Designing a minibinder against RsfS

The target, ribosomal silencing factor RsfS from Actinomycetota: MTYRGDPSDTRELALAAAAIAYEKKAEDVVLLDMRGLVDYTDFLVICTGRTPRQTKAISEEIRHRLKKDMGVTPRRVEGEKEGDWILIDALDIVVHVFTPEARDFYRLDRLWREAPLEQFAPSPA

The starting binder, 83 residues long: MDAEEVIKEFEEFIEELEEKGIPRKIRVVAMLVSVLRHFIREIKELEEEAEEEEGKEEREKLIKELMKLANKIVRRIINIINQ

A model of the two together, with the target as the first chain:
Amino acid sequence: MTYRGDPSDTRELALAAAAIAYEKKAEDVVLLDMRGLVDYTDFLVICTGRTPRQTKAISEEIRHRLKKDMGVTPRRVEGEKEGDWILIDALDIVVHVFTPEARDFYRLDRLWREAPLEQFAPSPA
Amino acid sequence: MDAEEVIKEFEEFIEELEEKGIPRKIRVVAMLVSVLRHFIREIKELEEEAEEEEGKEEREKLIKELMKLANKIVRRIINIINQ
């Protein structure tokens, strides 16, 4: 693993995961900055795939490219079989990939209202 | 099983995990416990509001759905622990 653990490096890792999700057509991609609020991760990345098939595809692409491009192998992945809520545990970041109904029902972003929330958007054309 | 009994089961599950030090050993479990505690709190708040006749059916439906989510979180914690 080439990731160095610097707080600016954890944000870069979260942005990389968010960018991959966006390129794979995930919707409503957000980052929550958890640093200083909790001790179990630095960032949450939350995004939406329209169907369980798409959430699986997004999850697979994130895992593949984090390993290939960043040298980060997620410790575990949960929920891929069902696909309504996939959790990717990469230690310094945790990625949540939801279907729209699951995203709206669970509203995880409301759990951590004090965390700075950033909408991911690529650089404007 | 009514909401109060289910909530008690969720709270006992969390207490057992914490007594065994599992959230400290497996940090993603600490995150999932945090989510589970949040949903328990939401269910309790909706239960207290259920006295109001207006919107009662919608609140009971939401409580049932939140319990279903909480159970899914419990299953994910168990699956992670057994890895």

The binder meets the target with its second and third helices. Helix 2 lies across target Y40, L87 and V94 and reaches L108 and L111. Helix 3 runs from target F105 and Y106 past W85 to the charged R76 and E78. All structures and binding effects here are computed, not measured, and may be mistaken. Mutations are always in the binder, and each step is compared with the parent, the best design so far.

1. What does R27F/R76D do to the starting design? It ranks far lower, and no reliable pose emerges. In the parent, binder R27 rests against target Y40, while binder R76 contacts target E78 and W85 and hydrogen-bonds to the W85 backbone. An aspartate there might be repelled by E78, but either mutation could be responsible.

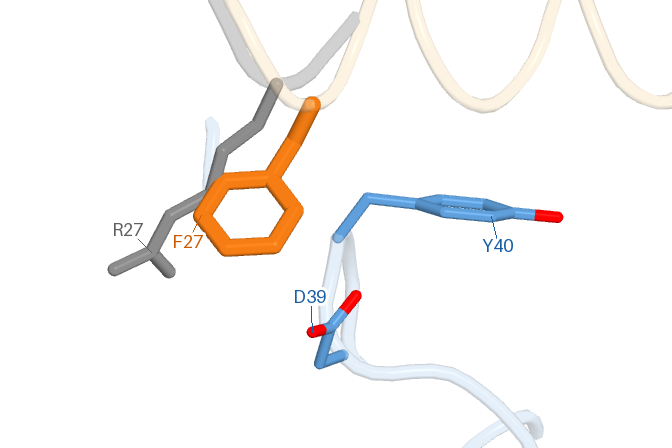
R27F near target D39 and Y40, with the variant laid onto the parent's pose; the old side chain is gray, the new one orange and the target's residues blue. These views use one predicted model apiece and draw its polar contacts as dashes; the text follows the consensus of the predictions, so the two can differ.

2. How does V28Y/F39Y fare? The pair is predicted to be severely damaging, leaving the binder's placement uncertain. Binder V28 sits against target R76, L87 and D89, and binder F39 against target Y106. Tyrosine adds much more bulk to valine than to phenylalanine, so crowding at 28 is a plausible, unproven cause.

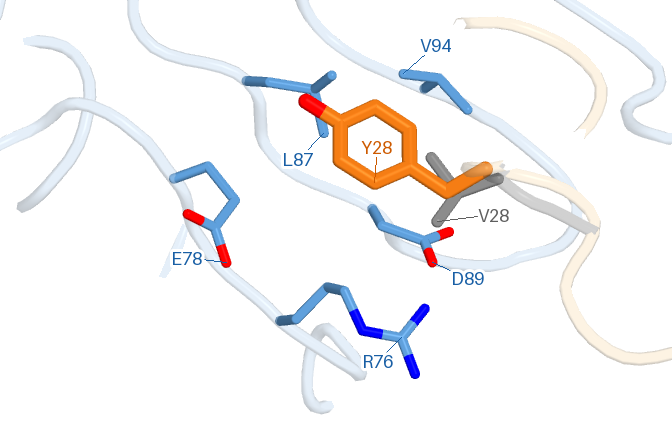
V28Y among target R76, L87 and D89, with the variant laid onto the parent's pose.

3. What follows from A30Y/L69A? The ranking is essentially unchanged. Binder position 30 still touches target Y40, and position 69 still touches target F105 and Y106, despite the changes in size. Binder R76 gains a hydrogen bond to the target E78 backbone. Both mutations may be neutral, or their effects may cancel.

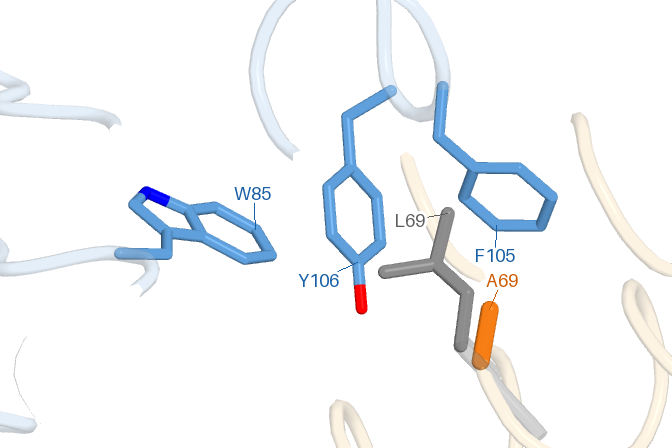
L69A beside target W85, F105 and Y106.

4. Where does H38I/L62F/I73A/I80Y rank? Far below the parent, with no dependable pose. In the parent, binder H38 meets target L111, L62 grazes target F105, I73 lies on target W85, and I80 contacts target R76 and E78. The mutations disturb widely separated parts of the interface, and none can be singled out.

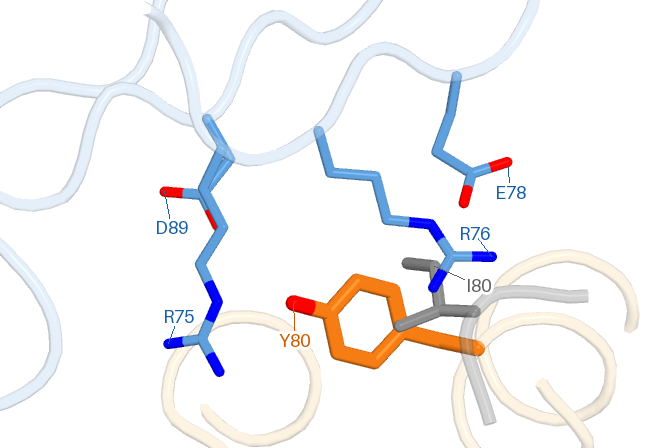
I80Y near target R75, R76 and E78.

5. What is the effect of R76F alone? Predicted affinity rises, and this variant becomes the parent. The binder's arginine touched target E78 and W85 and hydrogen-bonded to the W85 backbone. Phenylalanine gives up that bond, keeps both neighbours and adds target G79 and L87, while binder K72 gains contact with W85. Covering the nonpolar W85 and L87 with a ring appears to be worth more than the hydrogen bond.

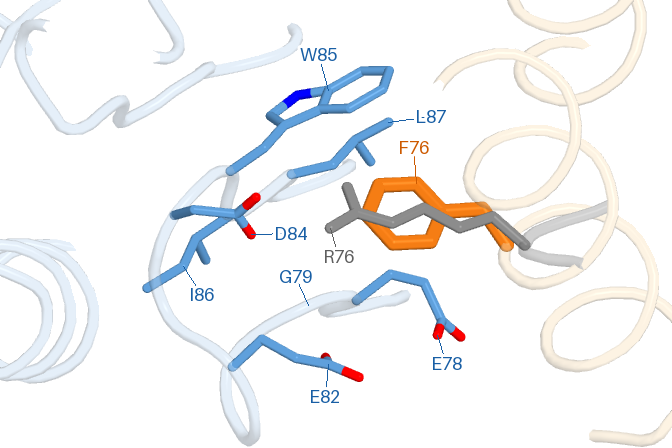
R76F among target E78, G79, W85 and L87.

6. How does A30V/M31Q/F39L/F76H compare? It ranks much worse and cannot be placed with confidence. In the parent, binder A30 only brushes target Y40, but M31 nestles among target Y40, V94, H96 and W112, F39 meets target Y106, and F76 covers target W85 and L87. Making 31 and 76 more polar probably suits these surfaces poorly, though losing the ring at 39 may also matter.

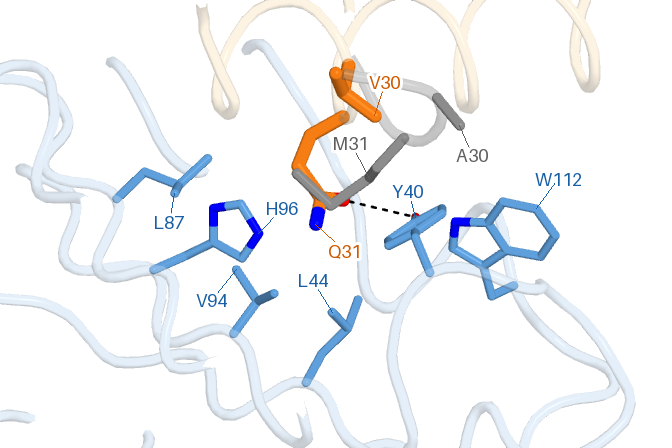
M31Q and A30V near target Y40, L87, V94, H96 and W112.

7. What happens with L62R/K72S/F76H/I80V? Predicted affinity falls sharply, and no trustworthy pose is found. Serine is too short and uncharged to replace binder K72's salt bridges to target E82 and D84. The other mutations alter hydrophobic binder residues: L62 against target F105, F76 against target W85, and I80 against target R76 and E78. This step shares F76H with step 6, which casts suspicion on histidine without isolating it.

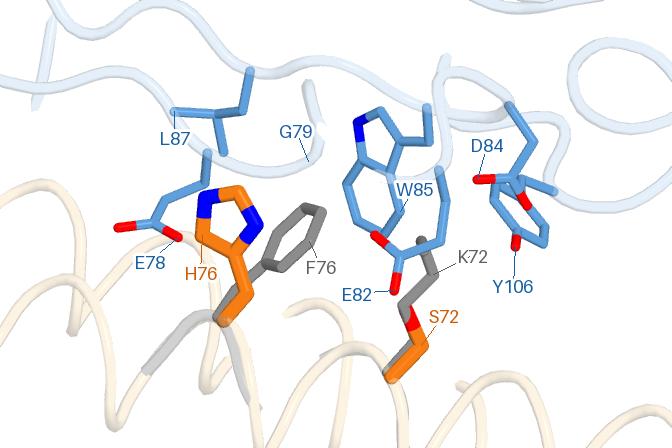
F76H and K72S near target E78, E82, D84 and W85, with the variant laid onto the parent's pose.

8. What does L69A do by itself? It is predicted to be advantageous and is carried forward. Alanine keeps the leucine's contacts with target F105 and Y106, while binder V35 loses touch with target W112. The contacts do not explain the gain, though a smaller side chain may let the helix settle more comfortably against the rings. The neutral result in step 3 could reflect A30Y or the different parent.

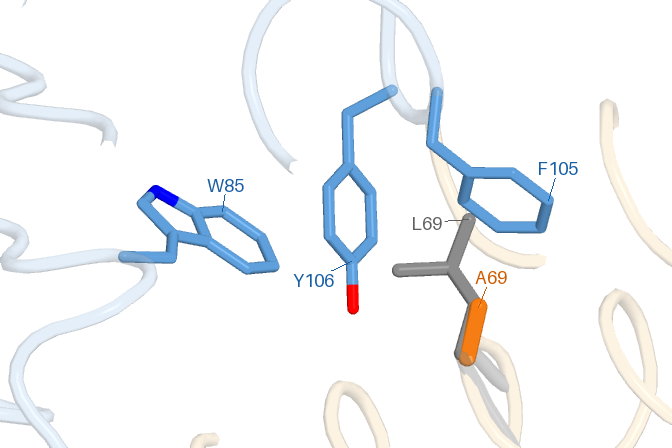
L69A next to target W85, F105 and Y106.

9. How does H38Q/F39Y affect the design? The variant is predicted to bind more tightly and becomes the parent. Binder Q38 keeps the histidine's contact with target L111 and adds W112. Binder Y39 trades target F105 for L111, stays against Y106 and hydrogen-bonds to its backbone, which phenylalanine's side chain cannot do. The pose shifts: binder R27 gains a hydrogen bond to the target Y40 backbone, a salt bridge with D89 and contact with L91, while binder M31 leaves target H96 and W112. The credit belongs to the pair, and the result points to V28Y as the likelier problem in step 2.

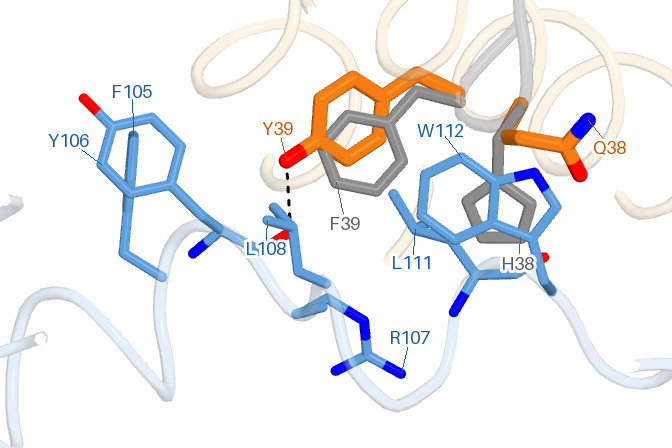
F39Y and H38Q near target Y106, L111 and W112, with the old binder laid onto the new pose.

10. What comes of L32I/V35A/E45D/I73T? The design ranks far lower. Binder position 32 moves from target W85 to L87, and 35 loses target W112 and only skims L108 and L111. D45 lacks the glutamate's salt bridge to target R113, and T73 keeps target W85 but loses Y106. Binder R27 also lets go of target D89 and L91. Despite some new contacts at binder V28 and A30, these losses may add up.

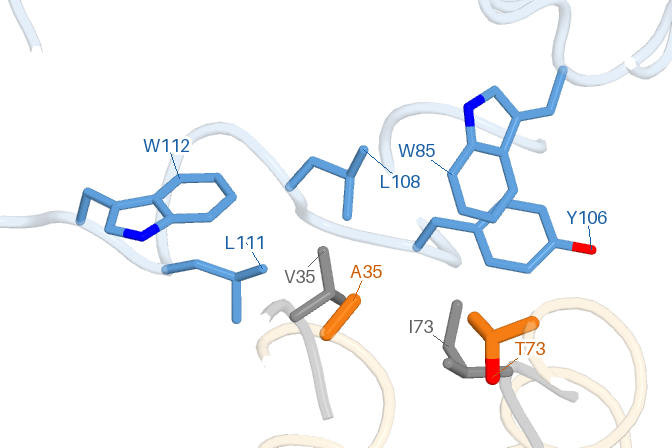
V35A and I73T near target W85, Y106, L108, L111 and W112.

11. How does R27N/S34V/V35Y/E45W perform? It is predicted to bind more weakly. Binder Y35 reaches beyond target W112 to Y40, L108 and H96, hydrogen-bonding to the last. But N27 gives up the arginine's links to target Y40, D89 and L91, V34 cannot make the serine's hydrogen bond to target Y40, and W45 loses the salt bridge to target R113. The lost polar interactions seem to outweigh the gains.

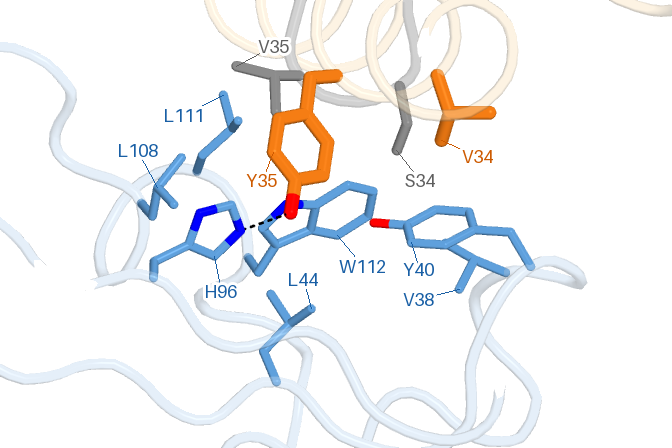
V35Y and S34V among target Y40, H96, L108 and W112.

12. What does M31I/E47I/E65Q/I73T bring? It ranks higher, and all four mutations pass into the parent. Binder I31 keeps the methionine's neighbours, target Y40, L87, D89 and V94. Position 47 makes no lasting target contact before or after, and T73 loosens its hold on target W85 and Y106. Binder Q65, unlike the glutamate, lies against target F105 and hydrogen-bonds to the backbone of D104 and F105. An amide can donate such bonds and avoids placing a negative charge near D104, so E65Q is an attractive explanation, though not an isolated one.

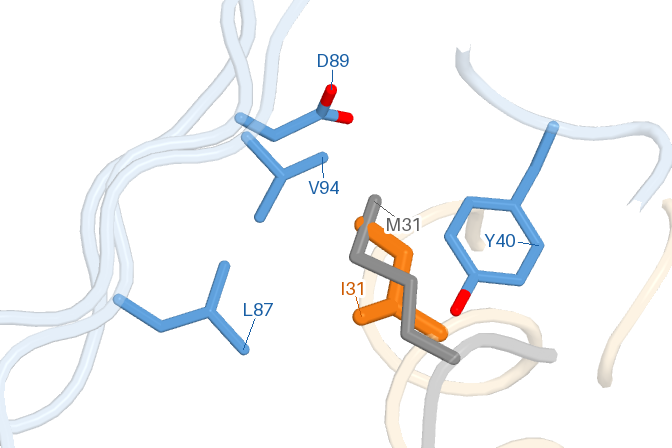
M31I among target Y40, L87, D89 and V94.

13. What is the result of R27K/V28F/V35T/R41E? A large drop in predicted affinity. Binder K27 keeps the hydrogen bond to target Y40 but loses the D89 salt bridge and sits near the like charge of target R75. Binder F28 spreads onto target L87 and D89 as I31 loses them, suggesting that the ring displaces its neighbour. Binder T35 swaps target L108 for W112, and E41 forfeits the salt bridge to target E114.

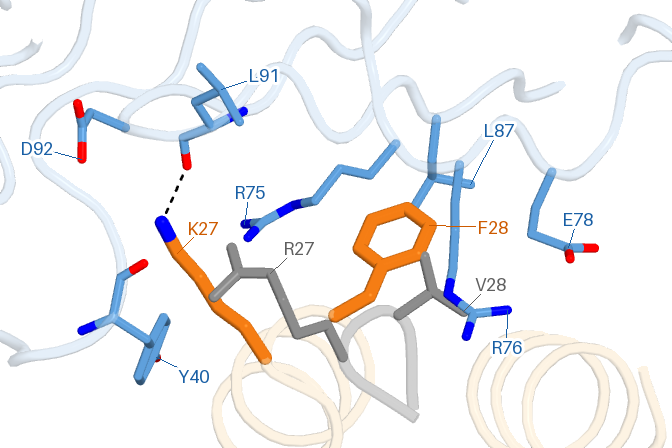
R27K and V28F near target Y40, R75, R76, E78 and L87.

14. How does the single mutation Y39V fare? It is predicted to be highly damaging. Valine still touches target L111 but loses both the contact with Y106 and the hydrogen bond to its backbone. Binder Q65 also loses its bonds to target D104 and F105. The long tyrosine therefore seems to steady this whole end of the interface.

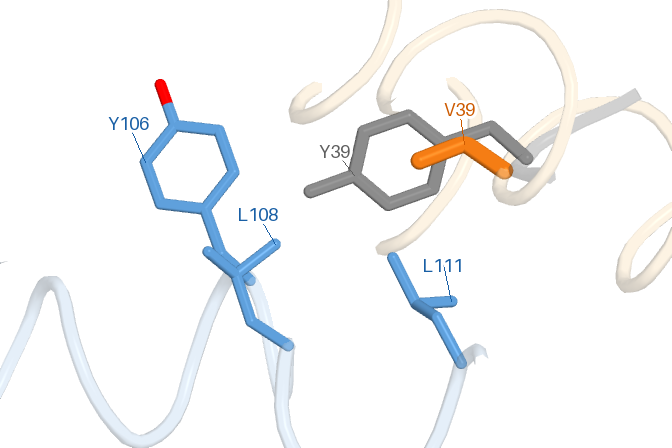
Y39V beside target Y106, L108 and L111.

15. What does L32D/K72G do? It ranks much worse. Binder L32 lies against target W85 and L87, which aspartate hardly reaches. Binder K72, which in this parent rests along target F105 and Y106, gives way to a glycine that only grazes Y106. A charge facing a nonpolar patch and a helix-weakening glycine could each be costly.

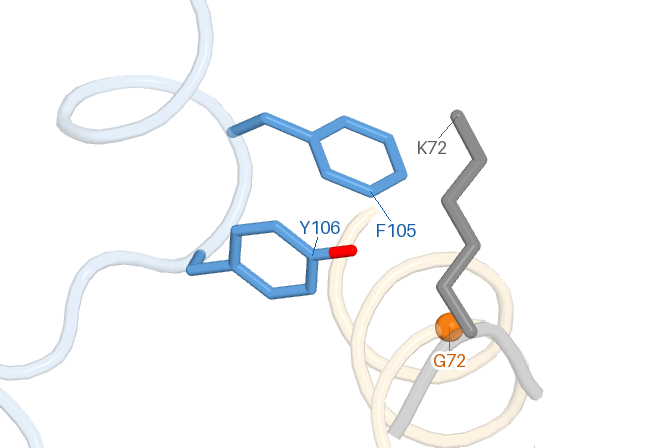
K72G next to target F105 and Y106.

16. Where does L32M/Y39L/R41N/Q65R stand? Predicted affinity falls steeply. Binder M32 preserves the contacts with target W85 and L87, but L39 keeps only target L111, and N41 loses the salt bridge to target E114. Binder R65 touches target F105 without the glutamine's backbone hydrogen bonds. The pattern resembles step 14, so losing the tyrosine may account for much of the damage.

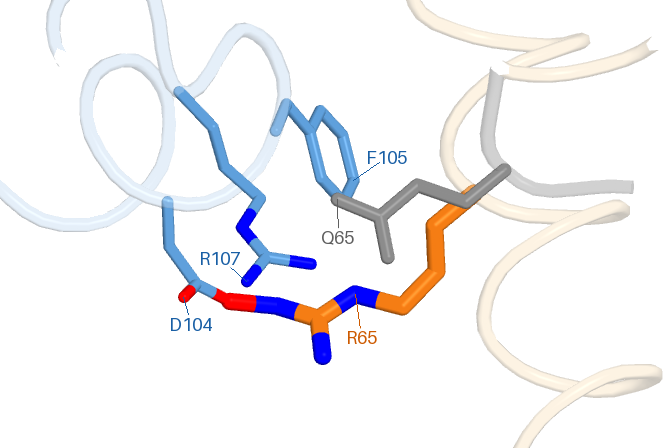
Q65R near target D104, F105 and R107.

17. What is the effect of I7V/I26D/V35T/E49K? The set is predicted to be tolerated, ranking about level with the parent, which is retained. Binder positions 7 and 49 stay clear of the target. D26 forms a salt bridge with target R76, which the isoleucine merely brushed, and T35 again trades target L108 for W112. The new salt bridge brings no net gain, and V35T seems unlikely to explain step 13 alone.

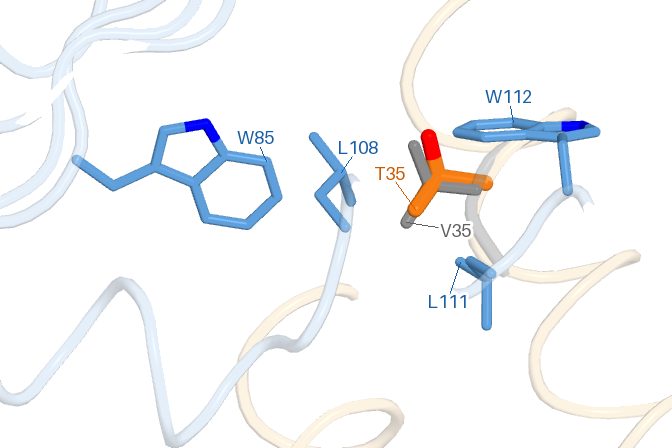
V35T near target L108, L111 and W112.

18. How does R27K/V35T/Y39K/I80T turn out? It ranks far worse, with no credible pose. The mutations replace binder R27 at target D89, V35 at target L108, Y39 at target Y106 and I80 at target E78. Given steps 14 and 16, Y39K is the leading suspect, although R27K also features in step 13.

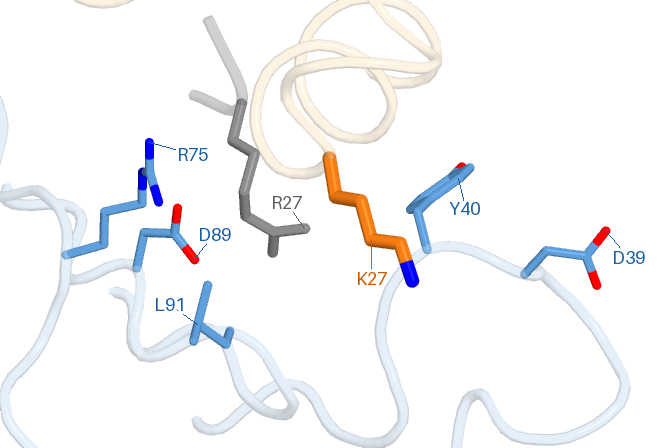
R27K near target Y40, R75, D89 and L91.

The best design comes from step 12 and carries M31I/H38Q/F39Y/E47I/E65Q/L69A/I73T/R76F. It ranks far above the start, and its interface is predicted with confidence.

Its sequence: MDAEEVIKEFEEFIEELEEKGIPRKIRVVAILVSVLRQYIREIKELIEEAEEEEGKEEREKLIKQLMKAANKTVRFIINIINQ

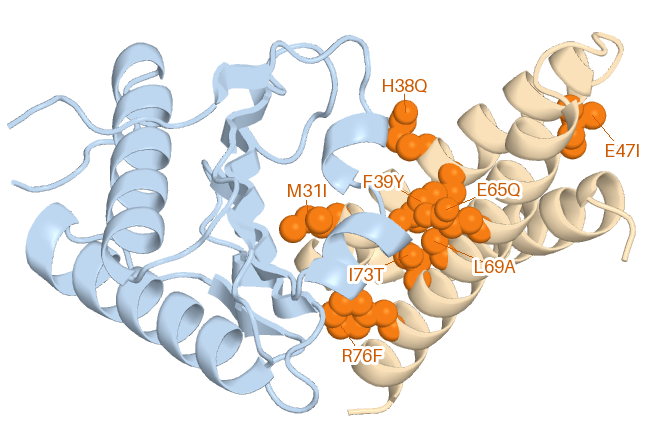
The whole final complex, with the target pale blue, the binder pale orange and the side chains that differ from the start as orange spheres.

The predictions favor a binder that covers this target's nonpolar patches and hydrogen-bonds to the backbone around them. Single mutations give the firmest support: phenylalanine at binder 76 over target W85, a small alanine at 69 against target F105 and Y106, and tyrosine at 39 reaching the target Y106 backbone.

Combined mutations suggest aliphatic side chains at binder 31 and 32 over target L87, V94 and W85, and glutamines at 38, by target L111 and W112, and at 65, by target D104 and F105. They also favor keeping binder arginines at 27 and 41, paired with target D89 and E114, and a long lysine at 72.

The clearest thing to avoid is replacing binder Y39 with a shorter aliphatic residue. Aromatic bulk at 28, a charge at 32, glycine or serine at 72, and histidine or aspartate at 76 also appear only in much lower-ranked designs, though always alongside other mutations.